# Nanobody mutations against an FeS cluster biogenesis domain-containing protein

Target, an FeS cluster biogenesis domain-containing protein: MELHSGTFNPEDFPWQGLTLTPAAAAHIRELAAKQPGILGVRLSVKQTGCAGFGYVLDTVREPDKDDLVFEAEGAKLFVPLKAMPFIDGTEVDYVQEGLNQLFKFHNPKAQNECGCGESFGV

Starting nanobody, numbered sequentially: EVQLVESGGGLVQPGRSLTLSCAASGFPVSLYGMGWYRQAPGKQRELVAAIAGLGTRYADSVKGRFTISRDNAKNSIYLQMNSLRPEDTALYYCAAYDFITDENYWGQGTQVTVSS

All structures and binding effects here are model predictions, not experimental findings.

## The CDR loops at the target surface

The first mutant changes the binder's L to G at position 54 (CDR2) and F to Y at position 99 (CDR3). On this prediction, the pair would make binding much weaker. In the starting design, L54 rests against target Q16, D88, P108 and K109, while F99 sits among target F13, W15, L81 and P85. The mutant has no reliable placement. Losing the leucine side chain or putting a hydroxyl in a nonpolar patch could each be responsible. The starting design remains the running best.

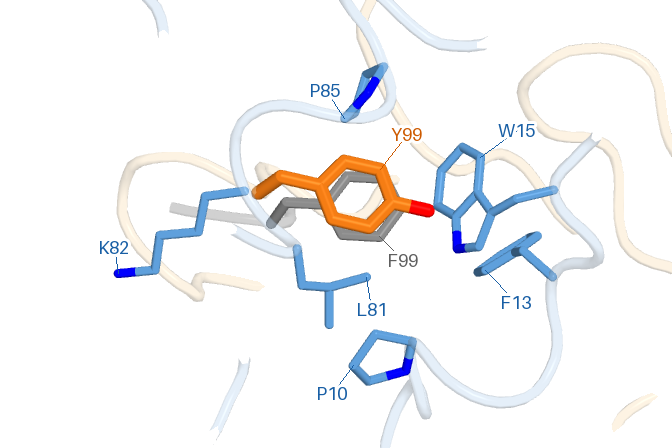
F to Y at position 99, with the old side chain gray, the new one orange and target P10, F13, W15, L81, K82 and P85 blue. Only one of the repeated predictions is pictured each time, with dashes for its possible hydrogen bonds; the text goes by what most predictions agree on, which may be fewer bonds.

Predicted summary for G to S at position 33 (CDR1): a large setback. Binder G33 only grazes target F8 and F13, and with serine the complex is uncertain. There may be too little room beside those rings for even a small polar side chain. Glycine stays.

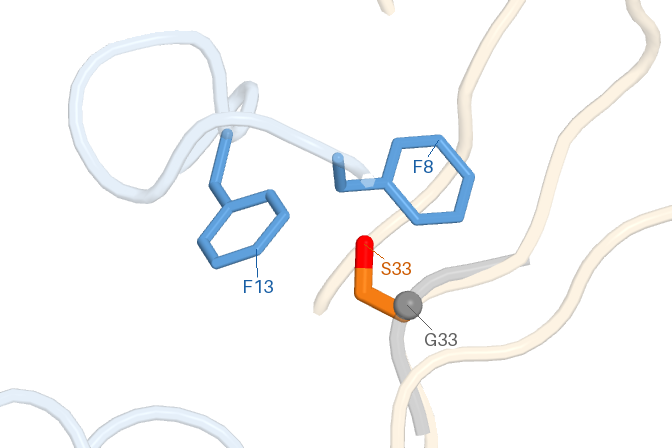
G to S at position 33, with target F8 and F13.

What L to G at position 54 and D to G at position 102 (CDR3) do to predicted binding is weaken it greatly. Besides its packing, binder L54 makes a backbone hydrogen bond to target D88, whereas D102 merely brushes target P10. No dependable binding geometry emerges, and both mutations are dropped. The leucine's broader contact makes its loss the likelier cause, though it is not isolated.

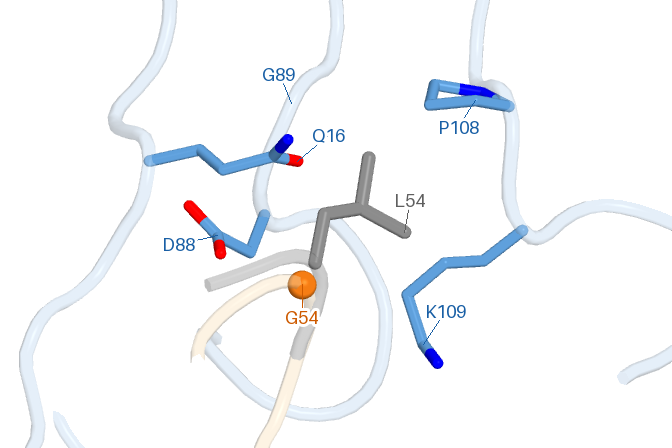
L to G at position 54, with target Q16, D88, G89, P108 and K109.

Computed for E to K at position 103 (CDR3): essentially unaltered binding. Neither side chain keeps contact with the target, which may be why the charge reversal is tolerated. Elsewhere, binder R45 meets target G6, while binder A50 and N104 lose their packing against target F8 and T7, respectively. The running best is unchanged.

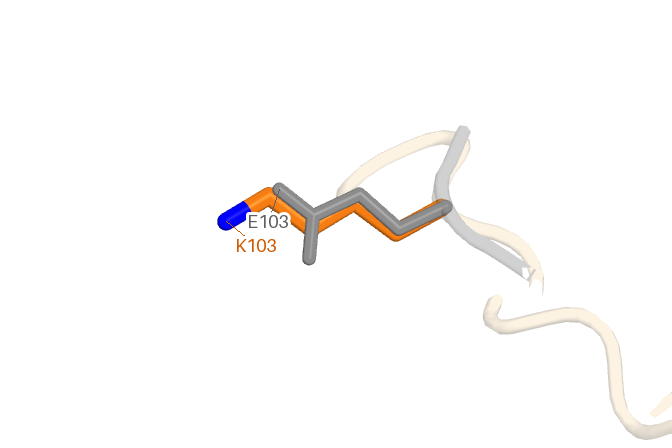
E to K at position 103, with no target residue near enough to draw.

## CDR2 beside target P14

This mutant carries A to V at position 52 and G to K at position 55. On this prediction, binding would be much weaker. Binder A52 nestles against target F13, P14 and W15, and G55 shares a backbone-to-backbone hydrogen bond with target P14. The mutant cannot be placed with confidence and is discarded. Both mutations add bulk, which plausibly crowds a close-fitting loop.

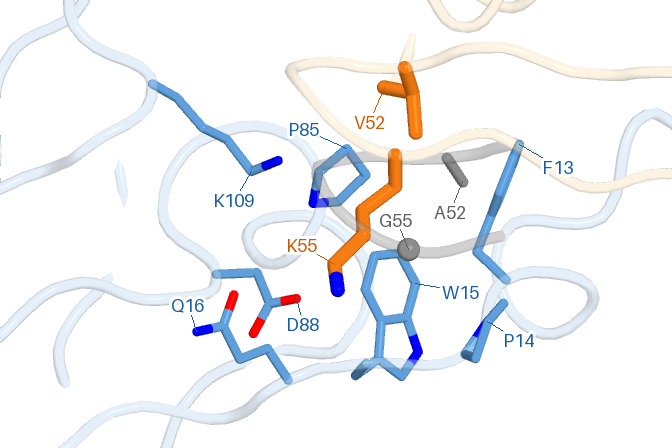
A to V at position 52 and G to K at position 55, with target residues including F13, P14, W15 and Q16.

Predicted summary for G to Q at position 55: a setback. With no trustworthy complex, the fate of the hydrogen bond to target P14 is unknown. This lone mutation suggests that glycine itself matters, perhaps for its small size or for the backbone angles it allows. G55 is retained.

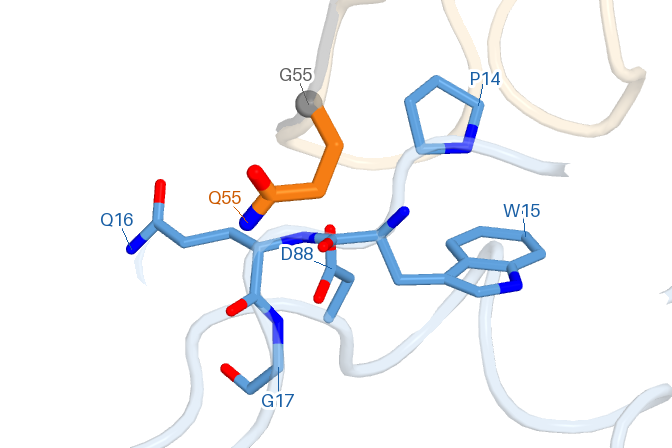
G to Q at position 55, laid onto the earlier design's pose, with target P14, W15, Q16, G17 and D88.

What G to A at position 55 and F to D at position 99 do to modelled binding is weaken it sharply. Alanine adds a methyl where the binder's backbone meets target P14, and aspartate replaces the ring beside target F13, W15 and L81 with a charge that is costly to bury. Either could hurt, and the new contacts are unresolved. Neither is kept.

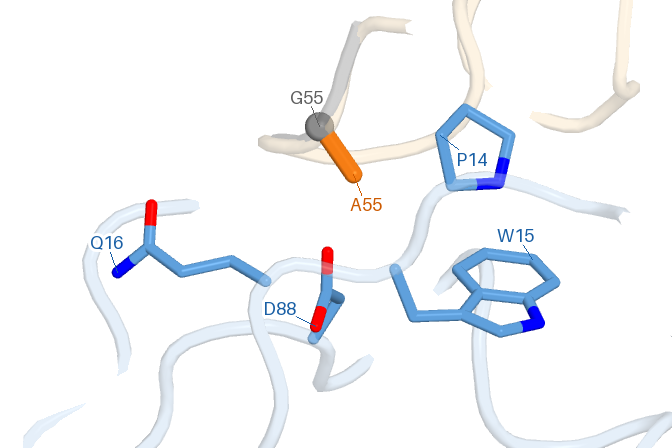
G to A at position 55, laid onto the earlier design's pose, with target P14, W15, Q16 and D88.

## Around CDR1 and CDR3

Computed for D to N at position 102: tighter binding to the target. Binder D102 skims target P10, but N102 has no lasting contact. Binder R45 gains packing against target G6, and binder N104 stops packing against target T7. Removing a negative charge near the interface may help, but the contacts do not explain the gain. This mutant becomes the running best.

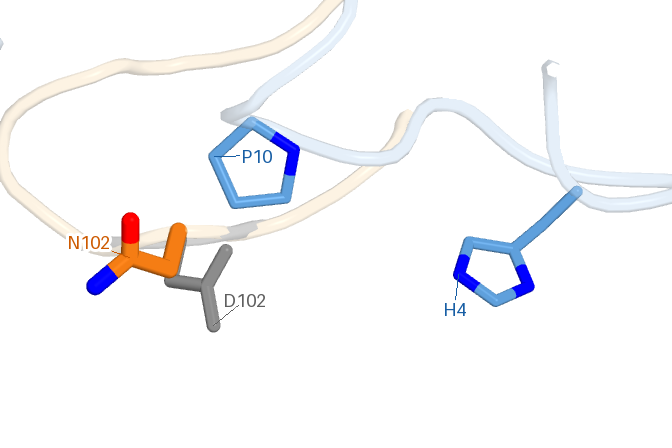
D to N at position 102, with target H4 and P10.

On this prediction, L to Y at position 31 (CDR1) would make binding about the same. Leucine lies against target P85 and F86; tyrosine keeps F86 and trades P85 for target F53 and V122. Binder A50 also loses contact with target P14. One hydrophobic fit seems to replace another, and the running best keeps L31.

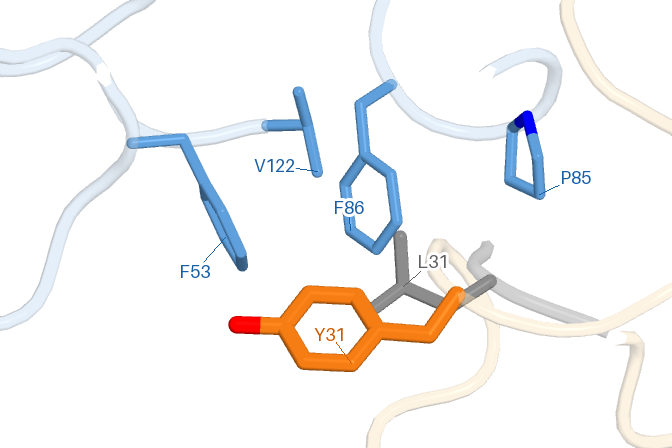
L to Y at position 31, with target F53, P85, F86 and V122.

Predicted summary for N to T at position 104 (CDR3): a neutral change. In the running best, N104 hydrogen-bonds to target T7 and the backbone of target F8. Threonine instead leans against F8, and that packing may offset the lost polar contacts. The running best does not change.

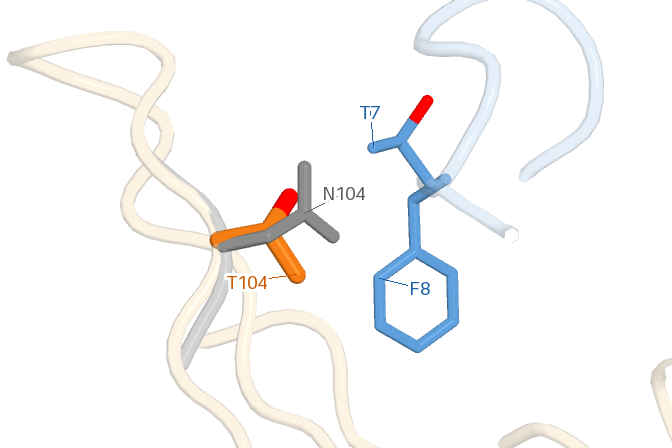
N to T at position 104, with target T7 and F8.

What G to F at position 53 (CDR2) and Y to L at position 97 (CDR3) do to predicted binding is weaken it severely. Binder G53 lightly touches target W15 and D88, while Y97 spans target F8, P10 and F13. The mutant finds no convincing orientation and is set aside. A new ring may crowd CDR2, or leucine may fail to cover the aromatic patch as tyrosine does.

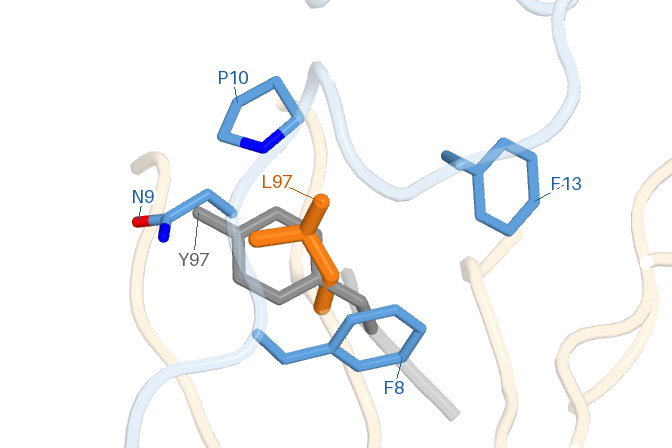
Y to L at position 97, with target F8, N9, P10 and F13.

Computed for P to T at position 28 (CDR1) with I to E at position 100 (CDR3): tighter binding. Binder position 28 has no persistent target contact before or after. I100 has none either, but E100 lies against target K82, while binder L31 loses target P85. Attraction between glutamate and lysine is a plausible reason, although a contribution from position 28 cannot be excluded. Both mutations join N102 in the running best.

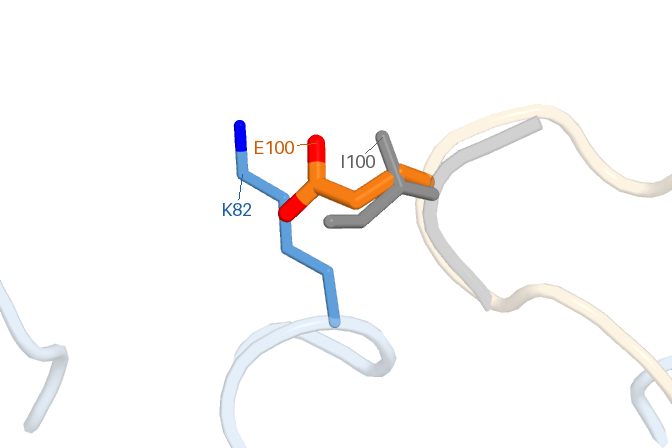
I to E at position 100, with target K82.

## CDR2 and CDR3 along target T7 to Q16

The next mutant has A to M at position 52 and G to I at position 55. On this prediction, they would make binding far weaker. Binder A52 still fits against target F13, P14 and W15, while G55 now only skirts target P14, Q16 and D88. The mutant's placement is uncertain, again consistent with crowding in CDR2, and it is dropped.

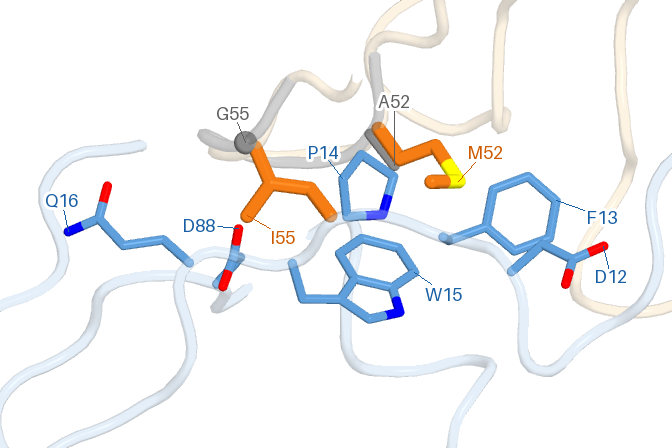
A to M at position 52 and G to I at position 55, laid onto the earlier design's pose, with target residues including F13, P14, W15 and Q16.

Predicted summary for G to W at position 55: a large setback. Glycine's light contacts give way to an unresolved complex. Tryptophan costs more than glutamine does on the starting design, which suggests limited room beside target P14. Glycine remains.

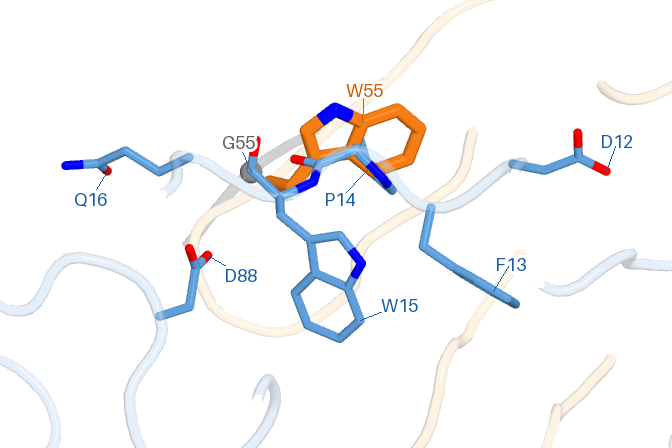
G to W at position 55, laid onto the earlier design's pose, with target D12, F13, P14, W15, Q16 and D88.

What L to G at position 54 and F to Y at position 99 do to the current running best is greatly weaken its predicted binding. Binder L54 has its original contacts, and F99 now also reaches target K82. As before, the mutant yields no reliable complex and is discarded. The gains elsewhere apparently cannot compensate for this pair.

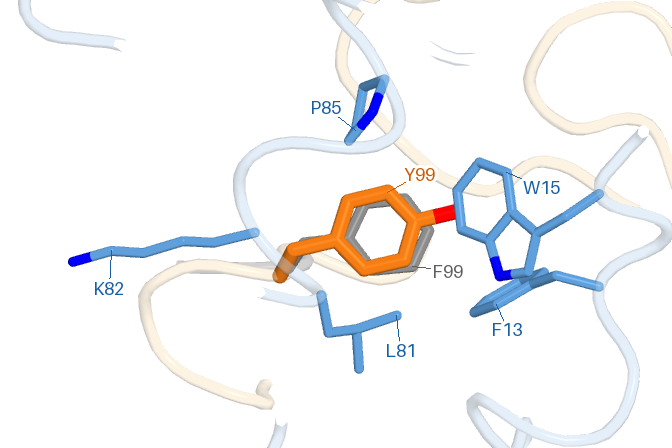
F to Y at position 99, with target F13, W15, L81, K82 and P85.

Computed for E to K at position 103 with N to T at position 104: tighter binding. Binder position 103 still has no stable contact. T104 keeps asparagine's packing against target F8 but gives up its hydrogen bond to that backbone. Binder L31 regains target P85, and binder W106 loses target G6. Each mutation is neutral alone on an earlier design, so the gain may depend on their pairing or on the mutations adopted since; the contacts do not settle it. Both are carried forward.

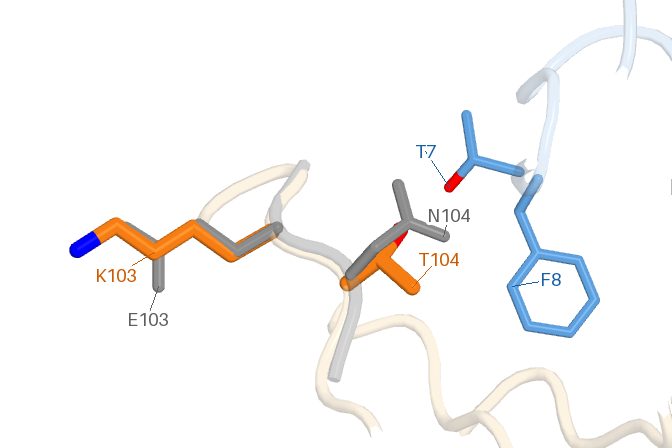
N to T at position 104 and E to K at position 103, with target T7 and F8.

## The whole interface

The overall best carries T28, E100, N102, K103 and T104. Its modelled interface is confident, and it is predicted to bind far better than the start.

Final nanobody: EVQLVESGGGLVQPGRSLTLSCAASGFTVSLYGMGWYRQAPGKQRELVAAIAGLGTRYADSVKGRFTISRDNAKNSIYLQMNSLRPEDTALYYCAAYDFETNKTYWGQGTQVTVSS

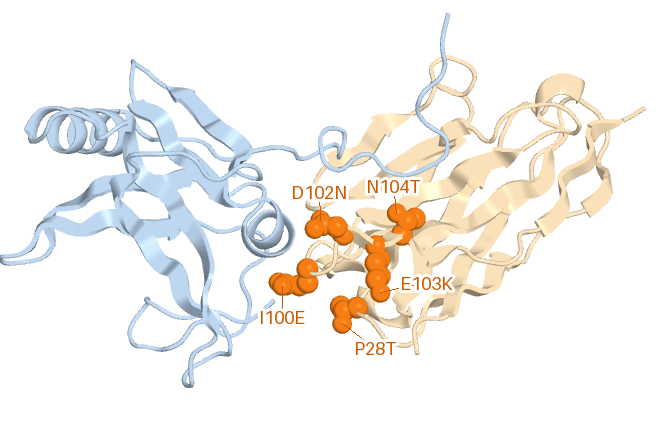
The final complex, with the target pale blue, the binder pale orange and side chains that differ from the start as orange spheres.

The predictions favor a binder that covers the target's aromatic and proline residues with hydrophobic side chains. Binder Y97 lies on target F8, P10 and F13, and binder F99 on target F13, W15, L81 and P85. Leucine or tyrosine at binder position 31 covers target F86. In CDR2, they favor L54 against target Q16, D88, P108 and K109, flanked by small A52, G53 and G55. Binder Y37, R45 and R57, never mutated, add hydrogen bonds to the backbone near the target's N terminus.

The predicted gains come from mutants that keep this core and adjust the rest of CDR3: glutamate at 100 near target K82 (introduced with T28), uncharged asparagine at 102, and lysine at 103 together with threonine at 104. The predictions argue most directly against replacing binder G33 or G55. They also disfavor enlarging binder A52 or G53, removing the L54 side chain, and replacing Y97 or F99, although that evidence comes only from paired mutations.